# Fitting a helical minibinder to a cupin domain

The chemical problem at this site is one of mixed polarity. Hydrophobic side chains on the target's strands, loops and a short helix lie among charged groups and exposed backbone, so a binder must cover nonpolar surface without stranding polar atoms. The target is a cupin type-2 domain-containing protein from an unclassified member of candidate division NC10, and the binder is a 64-residue minibinder with two helices.

Target sequence: MIVHISEVEGYEAPGELTRVLRFLVDAERTNMRKLTAVMLELEPGQKTHVASHPAEEIYIILEGHPLVRVGDEERTVGPETVLAIASNEPHQISAPEDKVRCFTVASDPPLVVEARRSWKRVK

Starting binder: SGSGATKADREEIERNHKKADEIAEKLYKLLVKEKEEAGEKLSEEEKEKLREEAREAVRFLMQL

The two are predicted to dock like this:
Amino acid sequence: MIVHISEVEGYEAPGELTRVLRFLVDAERTNMRKLTAVMLELEPGQKTHVASHPAEEIYIILEGHPLVRVGDEERTVGPETVLAIASNEPHQISAPEDKVRCFTVASDPPLVVEARRSWKRVK
Amino acid sequence: SGSGATKADREEIERNHKKADEIAEKLYKLLVKEKEEAGEKLSEEEKEKLREEAREAVRFLMQL
């Protein structure tokens, strides 16, 4: 599969922290089962929850200047910054200044397609 | 200015996991219902595995 990010429909995350996720590579779009790739989009003022989960993640910042927290580190960073998130390592990404776009790849996420099927779609 | 992982952070993660696990239980029940309606027979072991997979997926997805 070869796709431009702009061709992939977004999902609006439900709950208290509104943000957009684009599922670029998953079991719905491909036969891949060991990796998921997602674009996280944060408008100014948006943020993720403080997160911890078994799946390992790699983020690369494509746009903006997020405040990023990984384990005991907290930094404002710019584009082309890479985050390595170990299994169950606490992390958070916030957009305090500008729009943020992050590409992430994560390990072994079963049932993600099923879990998001009721989420609202956005362009 | 930052702080690393704090007591407040751990408490927030725990609250979010509890919310996610409630949603995951609903997803689990829906998936079992759909599989049984499609003619699948699920053992207790298979149900428990599905419950754990739903929990992991919802925790991950809601924290992404």
């Amino acid at each position: 599969m070869i796709v431009h990010i702009s061709e992939v429909e977004g999902y609006e995350a439900p709950g208290e922290l509104t943000r957009v996720l684009r599922f670029l590579v998953d079991a719905e779009r491909t036969n891949m089962r060991k990796l998921t790739a997602v674009m996280l989009e944060l408008e100014p003022g948006q943020k993720t929850h403080v997160a911890s989960h078994p799946a390992e993640e790699i983020y690369i910042i494509l746009e903006g200047h997020p405040l990023v927290r990984v384990g005991d580190e907290e930094r404002t960073v710019g584009p082309e910054t890479v985050l390595a998130i170990a299994s169950n390592e606490p992390h958070q990404i916030s957009a305090p200044e500008d729009k943020v776009r992050c590409f992430t790849v994560a390990s072994d996420p079963p049932l993600v397609v099923e879990a998001r099927r009721s989420w609202k779609r956005v362009k | 200015s930052g702080s690393g992982a704090t007591k407040a952070d751990r408490e927030e993660i725990e609250r979010n996991h509890k919310k996610a696990d409630e949603i995951a239980e609903k997803l689990y029940k829906l998936l079992v219902k759909e599989k049984e309606e499609a003619g699948e027979k699920l053992s207790e072991e298979e149900k428990e595995k599905l419950r754990e997979e739903a929990r992991e997926a919802v925790r991950f997805l809601m924290q992404l």

All structures and effects on binding described here come from prediction, not from experiment. Each mutant is made from, and compared with, the best design so far, called the template.

## S3K

The S3K mutant ranks about level with the template. In the binder's N-terminal loop, S3 makes a backbone hydrogen bond to target E74, whereas lysine finds no stable partner. That peripheral bond seems to matter little, and the template stays as it is.

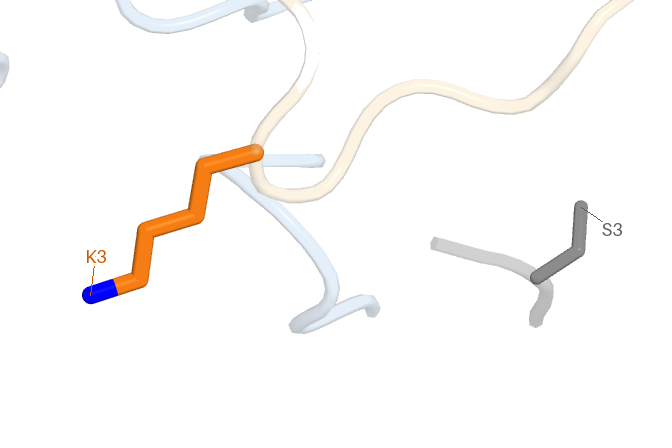
S3K, with the old binder overlaid on the new pose, the old side chain gray and the new one orange; target residues, blue in close-ups, are too distant to appear. Only one of the repeated predictions is pictured each time, with dashes for its possible hydrogen bonds; some don't hold up in repeat predictions, and the text doesn't count them.

## N16R and L61M

With N16R and L61M, predicted affinity is lower. In the first helix, arginine keeps the asparagine's hydrogen bond to target H49 and adds a salt bridge to target E16, but binder E12 now lies near that same negative charge. In the second helix, methionine retains leucine's contacts and adds target V112. The extra contacts bring no net gain, and neither replacement can be blamed alone.

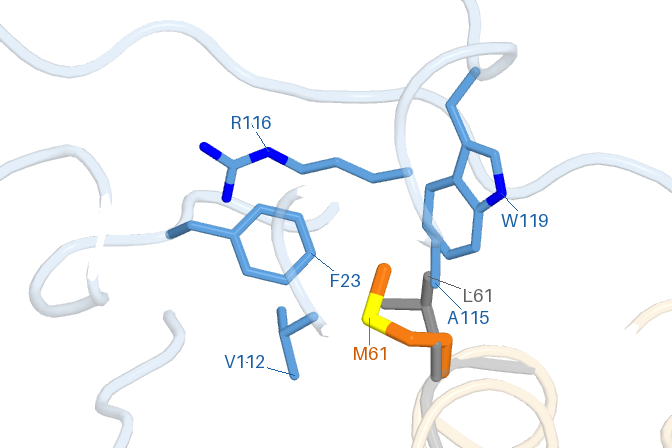
L61M beside target F23, V112, A115, R116 and W119.

## L61V

L61V on its own gives a better predicted binder and becomes the template. Leucine touches target F23, A115, R116 and W119; the shorter valine gives up F23 and R116 and sits against V112, A115 and W119. Binder V58 now reaches target A115, and binder L64 picks up F23. A compact side chain here probably lets the second helix settle more comfortably against the target.

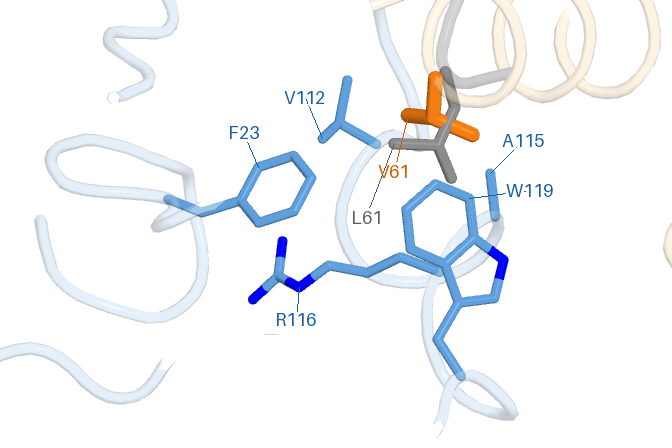
L61V among target F23, V112, A115, R116 and W119.

## L50P and E53H

The mutant carrying L50P and E53H scores far below the template. Histidine lies against target P110 and L111 just as glutamate does, and proline loses only leucine's glancing contact with L111. Such small changes hardly explain the drop. Proline lacks the amide hydrogen a helix needs, so distortion of the second helix is plausible, though not isolated here.

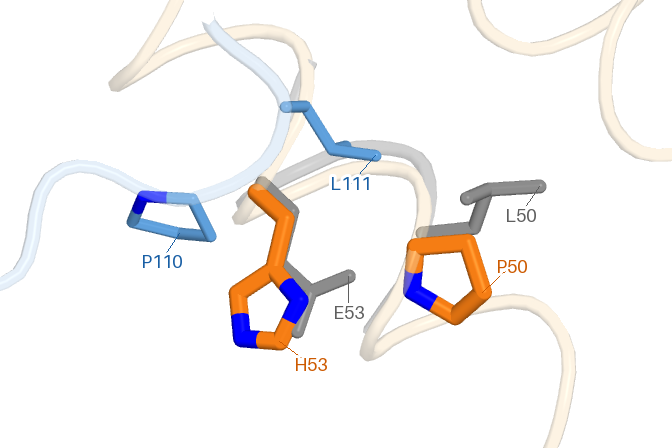
E53H and L50P with target P110 and L111.

## V61L and L64F

V61L together with L64F is disfavored by the calculation. The first replacement restores leucine, already the weaker choice in the direct comparison. At the binder's C-terminus, phenylalanine keeps target L21 and reaches L40, but loses F23, V38 and the backbone hydrogen bond to R19. Binder M62 also loses its bond to R19. The ring may displace the chain end, although the reversion could account for the loss by itself.

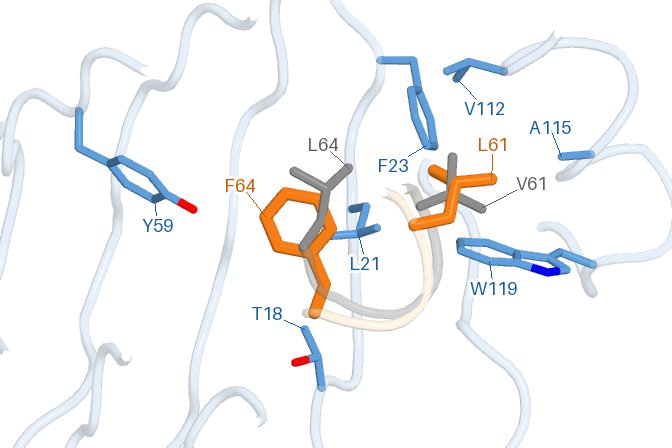
L64F and V61L near target L21, F23, Y59, V112, A115 and W119.

## Q63V

Q63V ranks worse than the template. Near the end of the second helix, glutamine rests on target A51 and hydrogen-bonds to the backbone of S52. Valine touches target H49 and A51, but its side chain cannot form that bond. The lost bond may contribute, as may the poor helix propensity of a β-branched residue.

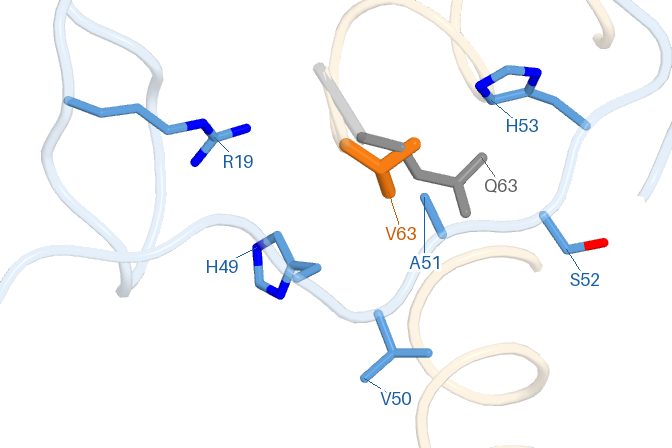
Q63V beside target H49, A51, S52 and H53.

## A57G and F60W

Predicted affinity is higher with A57G and F60W, and this mutant becomes the template. Tryptophan keeps phenylalanine's contacts with target H53, A106, P109 and V112, trades A55 for T36, and hydrogen-bonds to target E57. An indole suits such a pocket, offering a broad nonpolar face and an NH for the carboxylate.

Glycine gives up alanine's contact with target L111, while neighboring binder E56 comes to rest on target P54 and P110. Removing the methyl may allow a closer approach, but the two replacements cannot be credited separately.

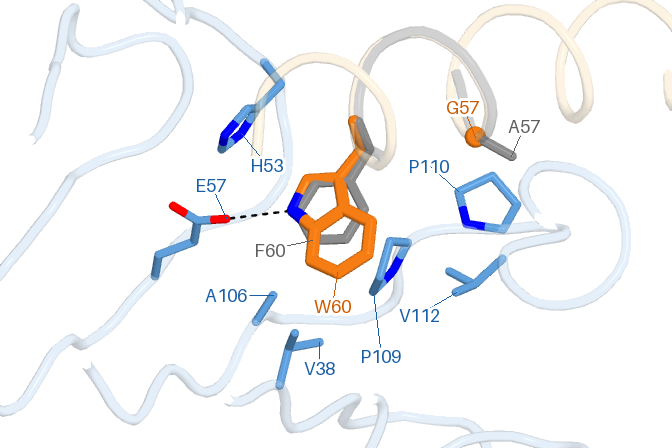
F60W and A57G with target V38, H53, E57, A106, P109, P110 and V112.

## E56D and G57T

Combining E56D with G57T produces a poorer predicted binder. The shorter aspartate keeps target P54 but loses P110. Threonine fills the space left by glycine, touching target L111 and V112 and hydrogen-bonding to the L111 backbone. However, binder V58 and V61 both lose target A115, suggesting that the added bulk shifts the helix.

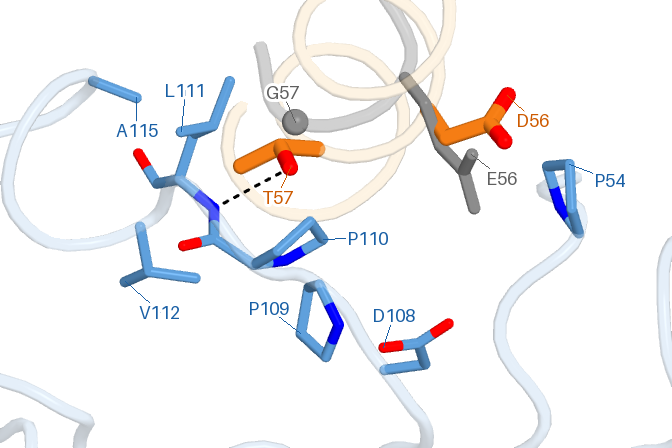
G57T and E56D beside target P54, P110, L111, V112 and A115.

## I13V and Q63L

I13V with Q63L leaves the ranking essentially unchanged, and the template is retained. In the first helix, valine keeps target V50 and S52 but loses A51. Leucine at 63, like valine before it, touches target H49 and A51 without bonding to S52. That bond therefore looks dispensable in this setting, perhaps because leucine suits a helix better, or because new hydrogen bonds from binder T6 and N16 compensate.

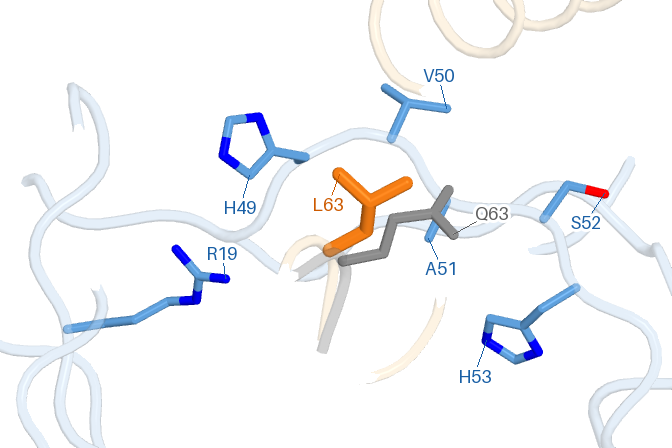
Q63L beside target H49, A51, S52 and H53.

## W60L and V61W

The calculation strongly disfavors the pair W60L and V61W, which moves the indole one position along. Leucine at 60 touches target H53, A55 and P109 but loses T36, A106, V112 and the bond to E57. The new tryptophan spreads across target F23, T36, P109, V112 and W119 and bonds to the P110 backbone. These contacts apparently cannot make up for a poorly filled pocket, and bulk at 61 may carry its own cost.

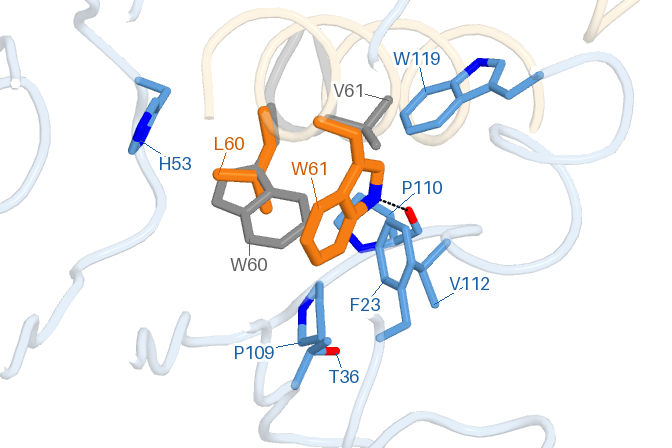
V61W and W60L among target F23, T36, H53, P109, P110, V112 and W119.

## G2M and L64Q

The G2M and L64Q mutant scores above the template and takes its place. Neither glycine nor methionine at position 2 holds a lasting target contact. Glutamine at 64 preserves the contact with target L21 and the backbone bond to R19, gives up V38, and adds a hydrogen bond to target E57. An amide beside this carboxylate is the likelier source of the gain, though it is not tested alone.

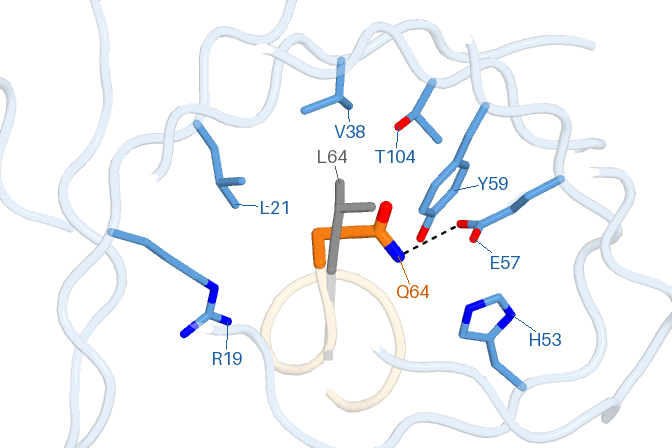
L64Q with target R19, L21, V38, H53, E57, Y59 and T104.

## L50N

L50N lowers predicted affinity. Both side chains merely graze target L111, so the contacts offer no clear explanation. Asparagine, like proline, is a poorer helix former than leucine, and this position may serve mainly to support the binder's own fold.

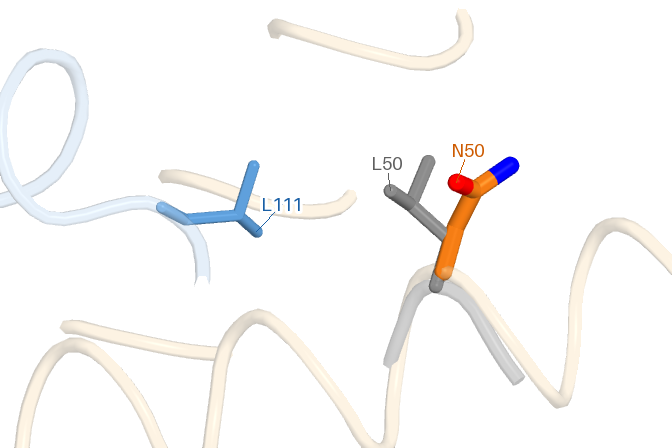
L50N next to target L111.

## L31M and M62P

With L31M and M62P, the mutant ranks far worse. Its placement on the target is too uncertain to assign new contacts. In the template, L31 only brushes target L111, E114 and R117, while the M62 backbone bonds to target R19. Proline could disrupt the helical turn carrying the surrounding interface residues, but a contribution from L31M cannot be excluded.

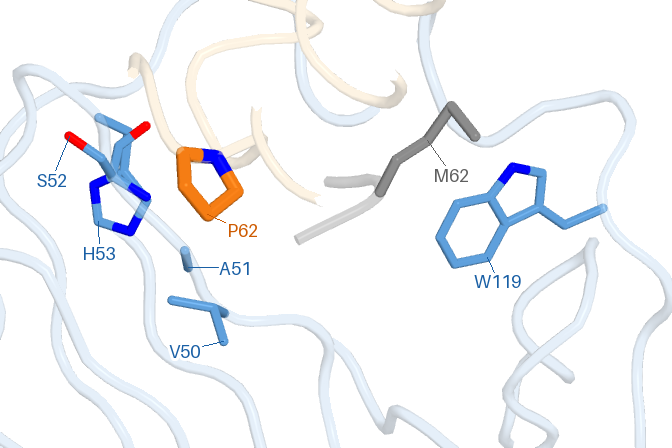
M62P, overlaid on the template's pose, with target V50, A51, S52, H53 and W119.

## E34P and V58I

E34P plus V58I makes a poorer predicted binder. Proline removes the glutamate's salt bridge to target R117 and may bend the first helix, where binder L27 loses target A115. Isoleucine at 58 touches A115 just as valine does. The changes in contact point toward E34P, without proving it responsible.

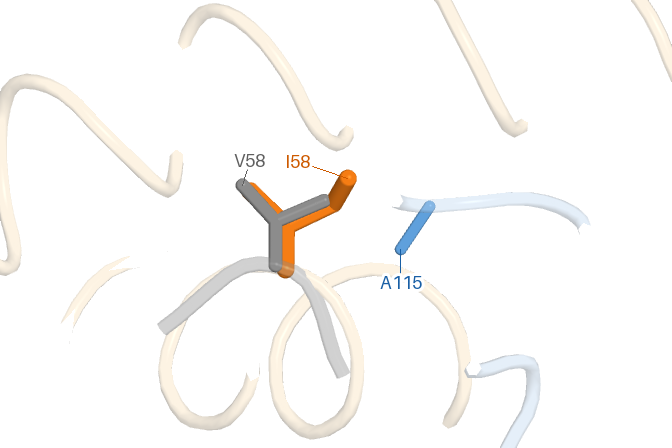
V58I against target A115.

## W60T

Predicted affinity falls sharply with W60T. Threonine reaches only target H53 and P109, abandoning T36, V38, A106, V112 and the hydrogen bond to E57. As a single replacement, it gives direct evidence that the predicted interface depends on the large side chain filling this pocket.

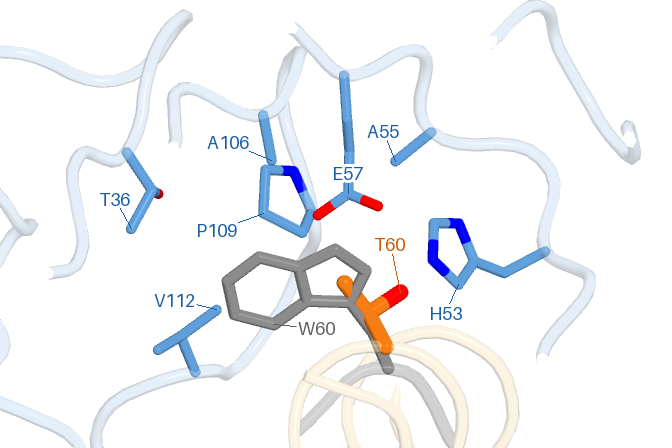
W60T among target T36, H53, A55, E57, A106, P109 and V112.

## I13L and A54G

The I13L and A54G mutant is heavily disfavored by the calculation. Leucine touches target A51 in place of isoleucine's V50 and S52, and binder H17 loses its hydrogen bond to the S52 backbone. Position 54 stays marginal to target L111, but glycine could loosen the second helix. Either a poorer fit at 13 or a less stable helix might be responsible.

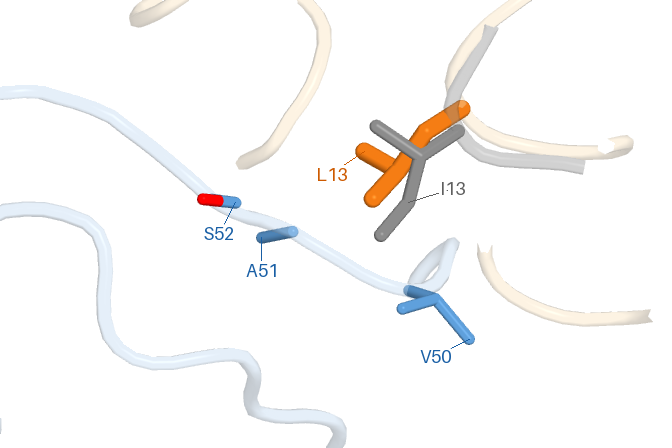
I13L beside target V50, A51 and S52.

## What this target wants

The best design carries G2M, A57G, F60W, L61V and L64Q. It ranks far better than the starting binder, and its interface is predicted with confidence.

Final binder: SMSGATKADREEIERNHKKADEIAEKLYKLLVKEKEEAGEKLSEEEKEKLREEAREGVRWVMQQ

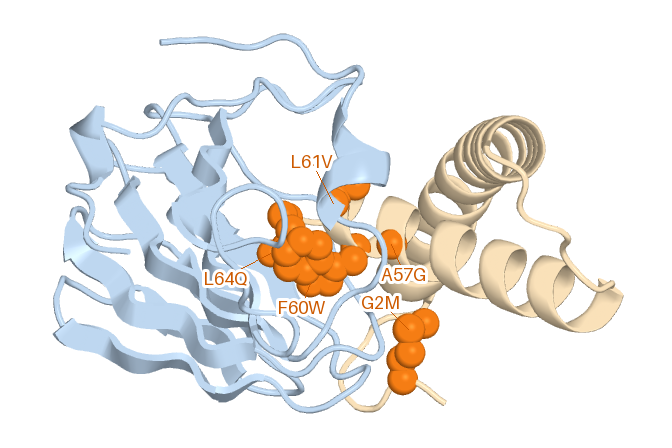
The whole final complex, with the target pale blue, the binder pale orange and side chains that differ from the start as orange spheres.

The predictions favor an interface centered on the binder's C-terminal end. Position 60 needs a large aromatic side chain, with tryptophan both filling the pocket and bonding to target E57. Position 61 prefers compact valine against target V112, A115 and W119. Glycine at 57 and glutamine at 64, another partner for target E57, belong to favored pairs, though neither is isolated. Glutamine at 63 is preferred to valine, while leucine there is tolerated alongside I13V.

Along the first helix, the favored designs keep a β-branched residue at 13 against target V50 and S52, hydrogen bonds from N16 and H17, and salt bridges from D9 and E34 to target R69 and R117. The predictions argue against shrinking position 60, enlarging 61 or putting asparagine at 50, and every mutant with a new helical proline ranks worse. Added contacts alone are a poor guide to predicted affinity here.